Minibinder variants against ketosteroid isomerase

Target, a ketosteroid isomerase from Actinomycetota: MMTALTRLRDAMNRHDIDALLECFHEDYRSEQPAHPGRGFGGRDQVRTNWSAIFSGVPDFAADLVRHCQDEGEGWSEWRWTGTRRDGSLLDMAGVIIVGVRDGRISWGRLYLEPVEAPEETIDEAVQRMTGDAPGRSAPTR

Starting design, a 67-residue minibinder: SNEEIVAFLEALDRLERDFDEFMEELREAAGDDEGRREALDDLERAFNRQVGRADREAIDKLMLNAM

Co-folded model of the target and the binder:
Amino acid sequence: MMTALTRLRDAMNRHDIDALLECFHEDYRSEQPAHPGRGFGGRDQVRTNWSAIFSGVPDFAADLVRHCQDEGEGWSEWRWTGTRRDGSLLDMAGVIIVGVRDGRISWGRLYLEPVEAPEETIDEAVQRMTGDAPGRSAPTR
Amino acid sequence: SNEEIVAFLEALDRLERDFDEFMEELREAAGDDEGRREALDDLERAFNRQVGRADREAIDKLMLNAM
């Protein structure tokens, strides 16, 4: 069975702007609870954003890692990848929660972030965040 | 805003095209002078690095705010 989230993934992977916009209501509202100033409304901004994404990242691909959706809400985990113009890896992971009305997304709450290099361990990340300077004695692993 | 980020990306696209045209003119003017052509190659690499950095920053912001 096709859900709003599976239709969205398919449109993202086809780079099909029209199919992508059909996944959203015209009164769509976007929120980012960790960054509350980033909210916006309407489908025109979605069209503008995704047109620029497909142009700037021609190999953009979206993995809908898992999701759960009923008639009114969907909870989804995503991995978004591609190659930036400078050849570097675009790699995003996160959760998107959606409200669904009449089979279309009426609101979204985004919790996305860039994926870190796979070699950094939790100990290395904590050391970097605490500001350990080069040349200080740190435990080796 | 996302509208500002998209406008910035469009401006980078125009800048890249204008830079390519300018580099063609400079290379023609340099002729077969190897020193000048090498300097122009260095300029192109530096330009591409800076534009690539700016594009990467803008694209990442756009992705975080995509929907």
């Amino acid at each position: 069975m096709m859900t709003a989230l599976t239709r969205l993934r398919d449109a993202m992977n086809r780079h099909d702007i029209d199919a992508l916009l059909e996944c959203f209501h015209e009164d769509y509202r976007s929120e980012q609870p960790a960054h509350p100033g980033r909210g916006f409304g309407g489908r025109d901004q979605v069209r503008t954003n995704w047109s620029a994404i497909f142009s700037g990242v021609p190999d953009f691909a979206a993995d809908l890692v898992r999701h759960c959706q009923d008639e009114g809400e969907g909870w989804s985990e995503w991995r978004w990848t591609g190659t930036r113009r400078d050849g570097s890896l675009l790699d995003m992971a996160g959760v998107i929660i959606v409200g669904v009305r009449d089979g279309r997304i009426s609101w979204g709450r985004l919790y996305l972030e860039p994926v870190e290099a796979p070699e950094e361990t939790i100990d290395e990340a904590v050391q970097r965040m605490t500001g350990d300077a080069p040349g200080r004695s740190a435990p080796t692993r | 805003s996302n509208e500002e980020i998209v406008a910035f990306l469009e401006a980078l696209d125009r800048l890249e095209r204008d830079f390519d045209e300018f580099m063609e003119e400079l290379r023609e003017a340099a002729g077969d002078d190897e020193g000048r052509r090498e300097a122009l190659d260095d300029l192109e690499r530096a330009f591409n690095r800076q534009v690539g950095r700016a594009d990467r920053e803008a694209i990442d912001k756009l992705m975080l705010n995509a929907m």

The site comprised a largely hydrophobic pocket, lined by target residues including L8, F24, W80 and I96, a neighboring helix bearing N49 and I53, and a charged stretch of R84, R85 and D86. The two-helix binder placed its C-terminal end in the pocket and met the charged stretch with D13, D55, R56 and D60. All structures and binding effects were computed rather than measured, and may be mistaken.

The first edit was N2Q, and predicted binding held. Like asparagine, glutamine at this position in the binder's first helix lay against the target's Q45 and N49 and hydrogen-bonded to N49, so the longer amide apparently did the same job. The starting design remained the running best.

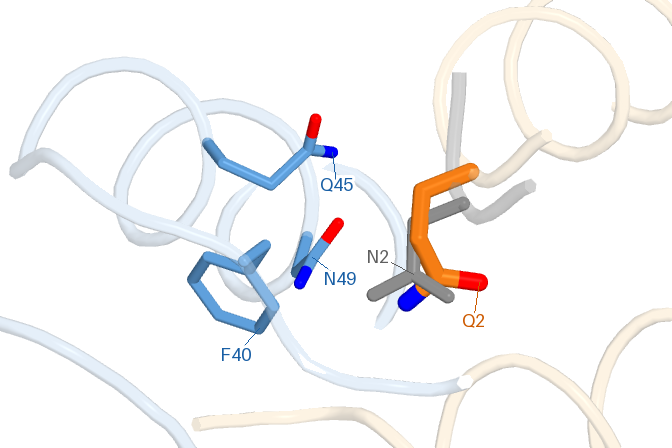
N2Q is shown with the old side chain in gray, the new in orange, and target residues F40, Q45 and N49 in blue. Here and below, any dashes link polar atoms that lie close in one sampled model; the text goes by what most predictions agree on, which may be fewer bonds.

The E16G variant was assessed next, and its predicted binding was far weaker than that of the running best. E16, in the first helix, had only grazed the target's R85, yet the variant had no reliable bound structure. So slight a contact does not explain the loss; glycine's flexibility may have destabilized the helix.

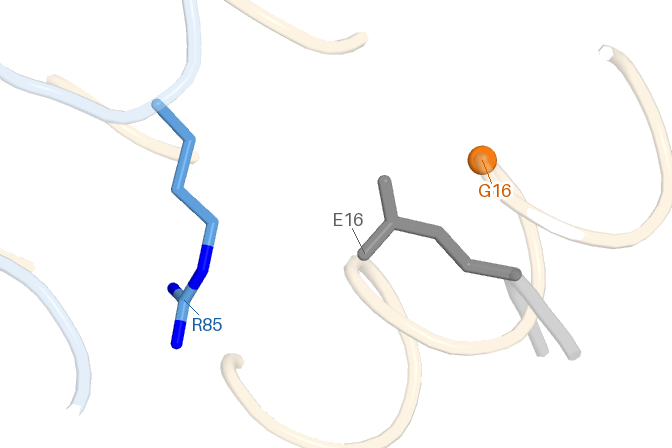
E16G is shown beside target residue R85.

According to the structural model, D13L, M63F and A66I together greatly decreased binding. Binder D13 had formed a salt bridge with the target's R85, while M63 had rested against the target's I53, F60, W80 and L90, and A66 against its W50 and W80. No convincing complex emerged. The larger side chains may have crowded the pocket, but no single edit could be blamed.

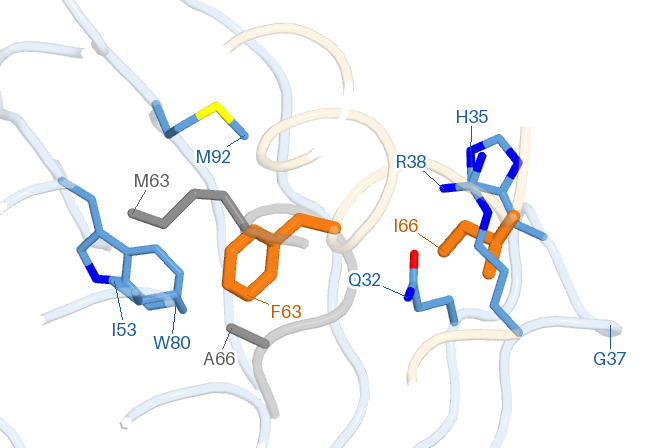
M63F and A66I are laid onto the earlier design's pose, near target residues Q32, I53, W80 and M92.

Following M63I, the binder was predicted to bind more strongly. This residue, near the end of the second helix, kept its contacts with the target's I53, W80 and L90 and exchanged F60 for M92. Isoleucine is hydrophobic like methionine but shorter and less flexible, which may have suited this surface. The edit was carried forward.

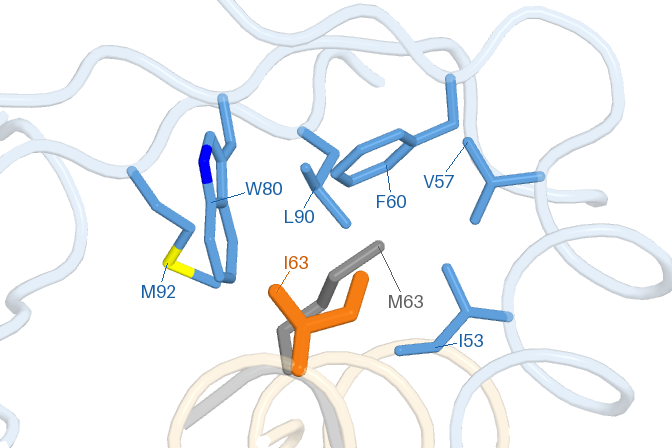
M63I is shown among target residues I53, F60, W80, L90 and M92.

With I63F at the same position, predicted binding worsened sharply. Isoleucine had fitted against the target's I53, W80, L90 and M92, whereas the phenylalanine variant could not be placed with confidence. Hydrophobicity alone seemed insufficient, and the rigid ring was probably too bulky.

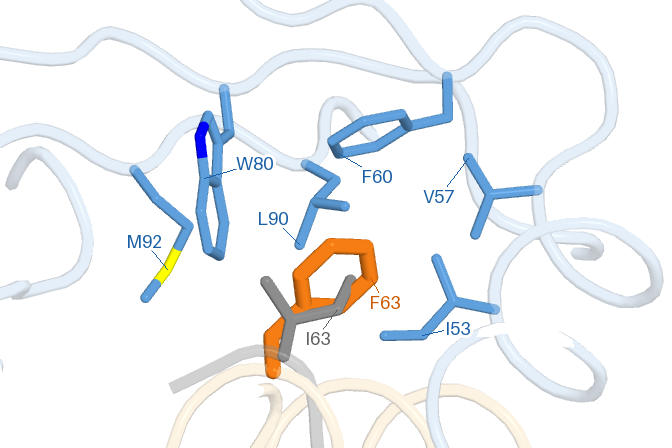
I63F is shown among target residues I53, W80, L90 and M92.

For the variant combining V6A, G52A and I63M, computed binding was weaker than that of the running best. Alanine at binder position 6 nearly lost touch with the target's T48 and A52, while alanine at 52 gained contact with the target's D86. Methionine at 63 resumed its original contacts. Undoing M63I plausibly contributed, though the edits were not separated.

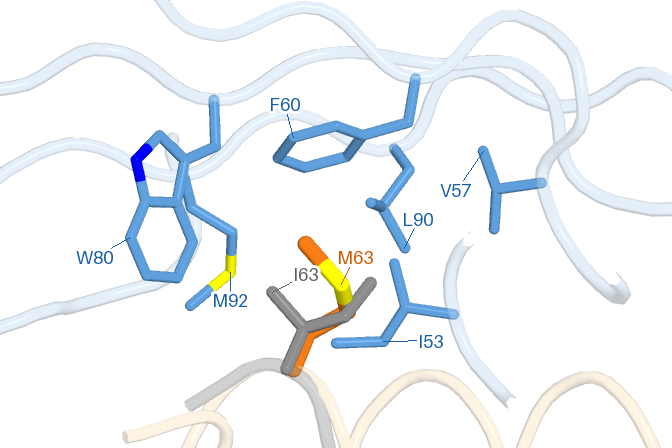
I63M is shown with target residues I53, F60, W80 and L90.

In the model, E3K, R56H and L62A together decreased binding. Binder position 3 only brushed the target either way. Histidine at 56 hydrogen-bonded to the target's R84 and D86 but lacked arginine's salt bridge to D86. Alanine at 62 still met the target's N49 but no longer reached A52 or I53, and binder N2 also lost its hold on N49. Either the missing charge pair or the thinner packing could have mattered.

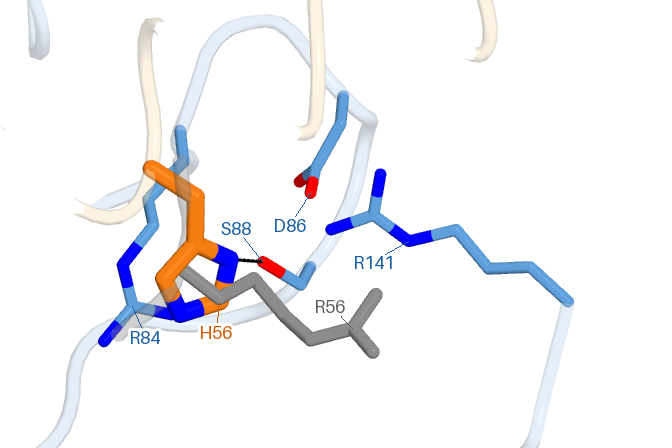
R56H is shown with target residues R84, D86 and S88.

After R56E, I63S and M67A, the binder was expected to bind far more weakly, and no dependable pose was found. Glutamate put a negative charge where arginine had paired with the target's D86, and serine removed hydrophobic bulk at 63. Alanine was probably too short to replace the terminal M67, which had reached the target's L8, F24, W80, I96 and L110. Any of these could have contributed.

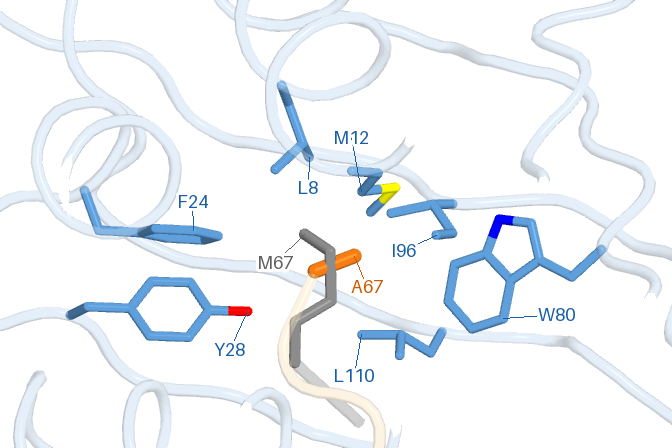
M67A is shown with target residues L8, F24, W80, I96 and L110.

The next edit was D60A, and predicted binding worsened greatly. From the second helix, D60 had formed a salt bridge with the target's R84 and touched M92. With alanine the binding mode became uncertain, suggesting that a negative charge facing R84 helped hold the helix in place.

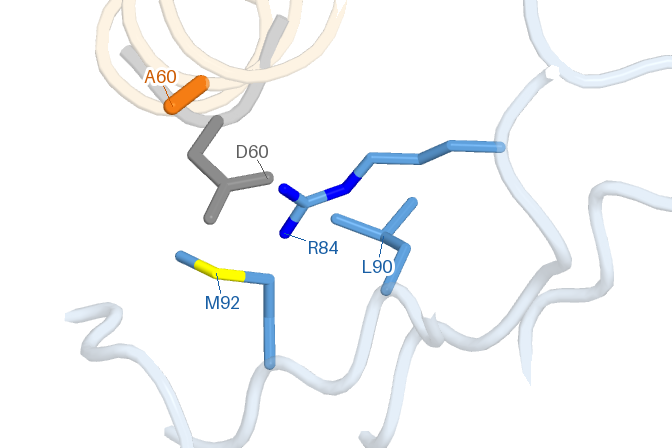
D60A is shown with target residues R84, L90 and M92.

The R56M variant had far weaker modelled binding than the running best and no trustworthy pose. Arginine had lain along the target's R84 and D86 and formed a salt bridge with D86. Methionine offered a long side chain without charge, so that polar pairing apparently outweighed any repulsion from the similarly charged R84.

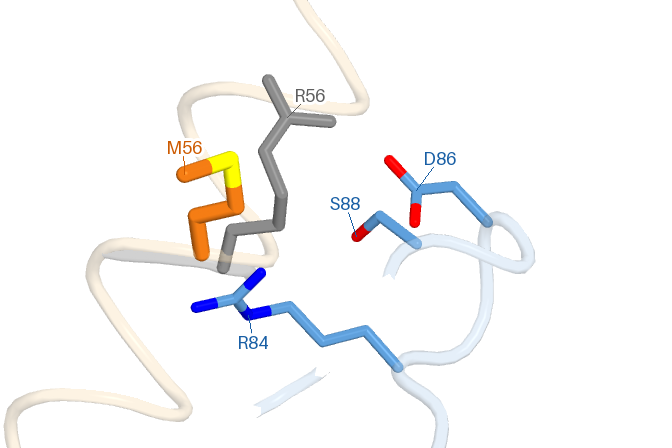
R56M is shown with target residues R84, D86 and S88.

According to the model, M67Q greatly decreased binding and left the complex poorly defined. The binder's last residue had buried its side chain among the target's L8, F24, W80, I96 and L110, with backbone hydrogen bonds to Y28 and S30. Glutamine is similar in size to methionine, so the likely cost was placing a polar amide in an oily pocket.

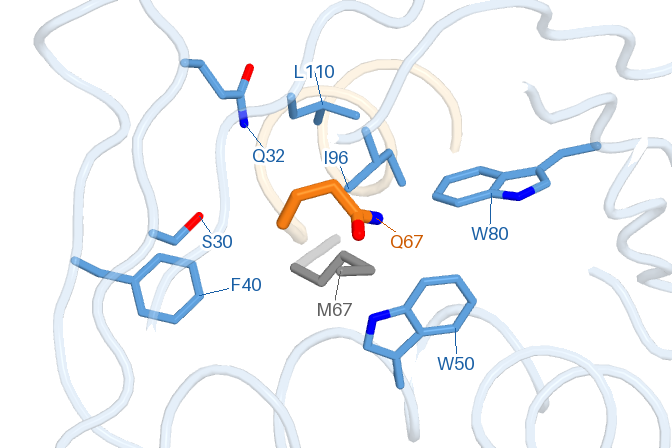
M67Q is shown with target residues S30, W80, I96 and L110.

Following D13L, E16W and N65Q, the binder was predicted to bind more strongly. Leucine at 13 traded a salt bridge with the target's R85 for packing against it, while binder D55 regained its own salt bridge to R85. Tryptophan at 16 lay against the target's R85 and D86, where glutamate had made no lasting contact. Glutamine at 65 hydrogen-bonded to the backbone of the target's R38 instead of to Q32. Arginine's long chain and flat tip make good partners for leucine and tryptophan, which may have helped, but the credit could not be divided. All three edits were carried forward.

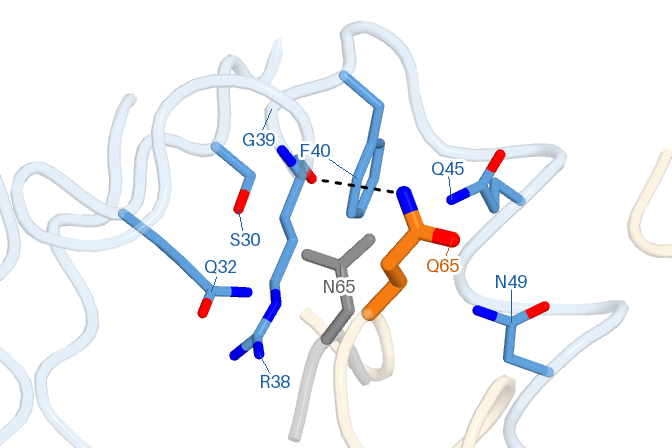
N65Q is shown with target residues Q32, R38, Q45 and N49.

With I63E, A66E and M67R, predicted binding fell steeply, and the binder had no clear placement. The replaced residues had contacted the target's I53, W80 and L90 from position 63, W50 and W80 from 66, and the pocket lining from 67. Burying charges among such nonpolar groups was probably too costly, although the individual effects were unknown.

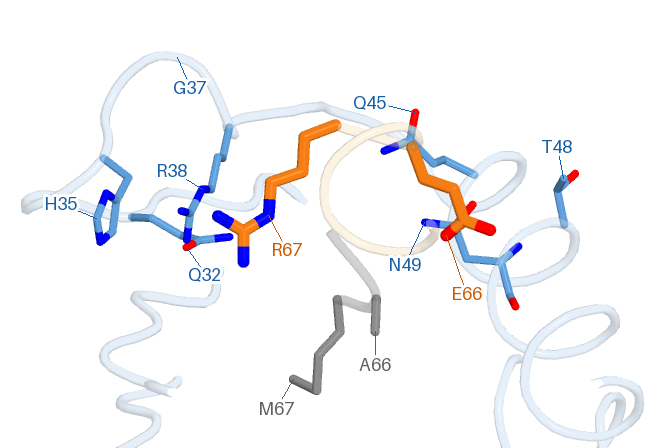
M67R and A66E are laid onto the earlier design's pose, near target residues Q32, R38, Q45 and N49.

For the R56Y variant, computed binding was far weaker than that of the running best, with no reliable complex. Tyrosine could not reproduce arginine's salt bridge to the target's D86. It can form hydrogen bonds, as the smaller histidine had, but its ring may have fitted poorly beside the target's R84.

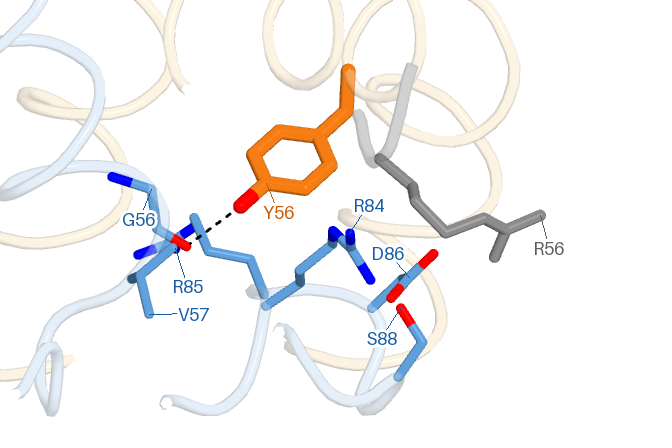
R56Y is shown with target residues V57, R84, R85 and D86.

The model indicated that D55R, I63R and M67V together greatly decreased binding, and it settled on no pose. Arginine at 55 replaced a salt bridge to the target's R85 with a like charge, and arginine at 63 brought charge to the target's I53, W80 and L90. Valine at 67 had less reach into the pocket than methionine. Each was a plausible cause, and none was isolated.

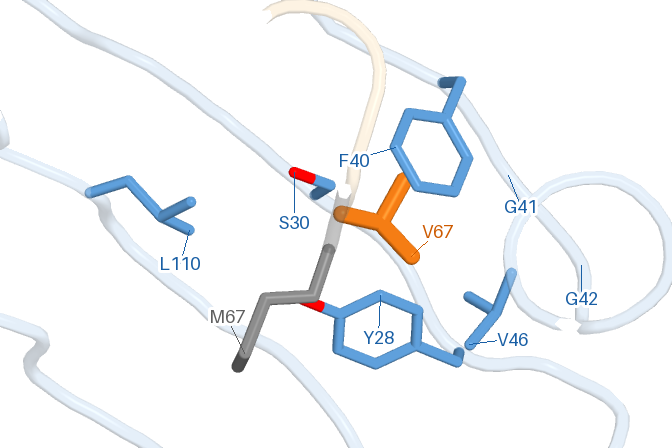
M67V is laid onto the earlier design's pose, near target residues Y28, S30, F40 and L110.

After Q50E, the binder was expected to bind more strongly. Neither residue at this second-helix position made a persistent target contact, and the only change elsewhere was the loss of binder N2's hydrogen bond to the target's N49. The contacts did not explain the gain. The edit was carried forward.

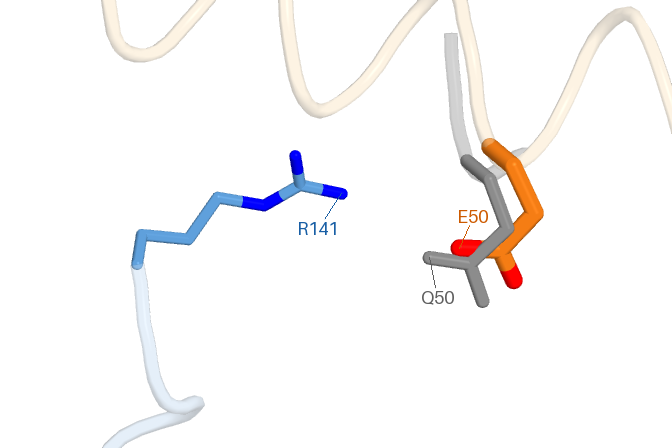
Q50E is shown with target residue R141.

The next edit was E57Q, and predicted binding held about level. This second-helix residue had no stable contact with the target before or after, so its charge seemed to matter little. The running best was unchanged.

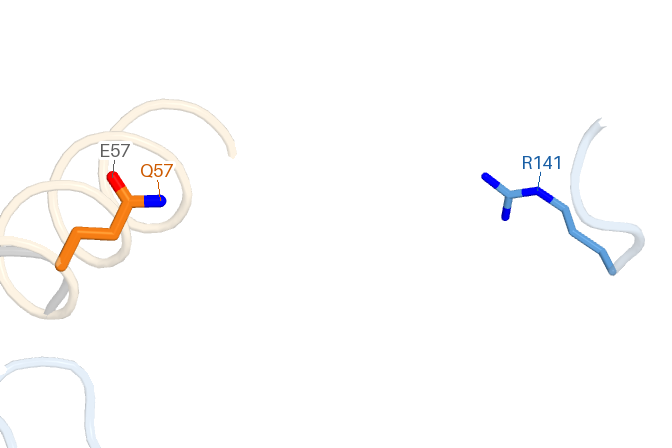
E57Q is shown with target residue R141.

The A46S variant had modelled binding on par with that of the running best. Position 46 of the binder lay in the second helix away from the target, and the added hydroxyl found no partner there. The edit was not kept.

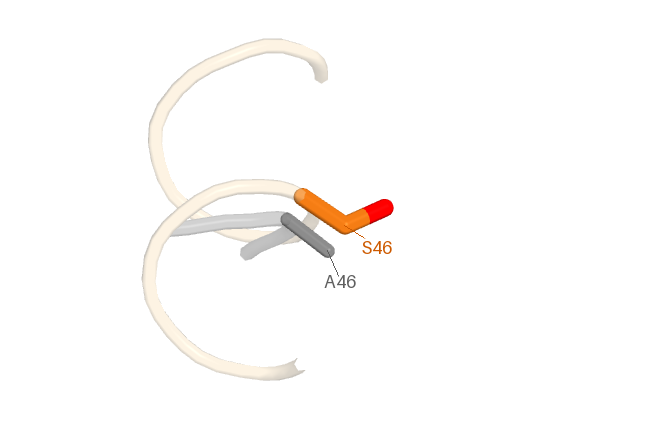
A46S is shown with no target residue close enough to draw.

According to the model, D60V, L62F and M67F together greatly decreased binding, leaving no credible pose. Valine removed the salt bridge to the target's R84, as D60A had. The phenylalanines added bulk where L62 had met the target's N49 and where M67 had occupied the pocket. Lost charge, crowding or both may have been responsible.

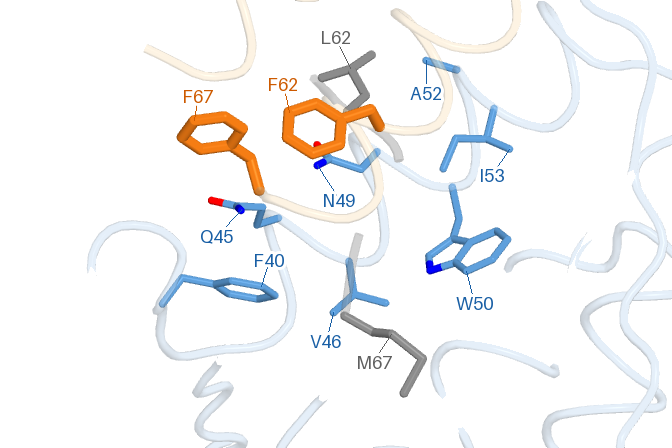
M67F and L62F are laid onto the earlier design's pose, near target residues F40, N49, W50 and I53.

The best design overall carried D13L, E16W, Q50E, M63I and N65Q, and was predicted to bind far better than the start, with a confidently modelled interface.

Final sequence: SNEEIVAFLEALLRLWRDFDEFMEELREAAGDDEGRREALDDLERAFNREVGRADREAIDKLILQAM

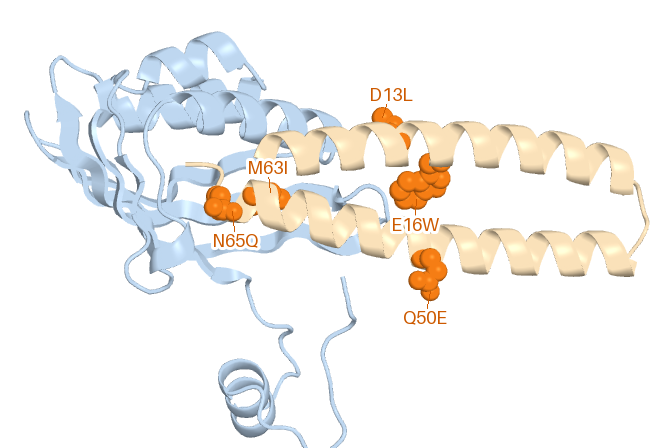
The final complex is shown with the target in pale blue, the binder in pale orange, and side chains that differ from the start as orange spheres.

Taken together, the predictions favored a binder whose C-terminal end filled the pocket with hydrophobic side chains of moderate size: methionine at 67, reaching the target's L8, F24, W80 and I96, and isoleucine at 63, against its I53, W80 and L90. Binder L62 and A66 stayed alongside them, though they were changed only in combinations, and backbone hydrogen bonds tied this segment to the target's Y28, S30, Q32, N49 and W50.

At the charged stretch, the predictions favored complementary charges, with binder D60 facing the target's R84, R56 facing D86 and, on less direct evidence, D55 facing R85. Binder L13 and W16 against R85, together with Q65 beside the target's R38, were favored as a group, and glutamate at binder position 50 was favored for no evident reason. The clearest things to avoid were phenylalanine at 63, a polar side chain such as glutamine at 67, loss of the charge at 56 or 60, and glycine at 16. Combinations that put charges into the pocket were also strongly disfavored.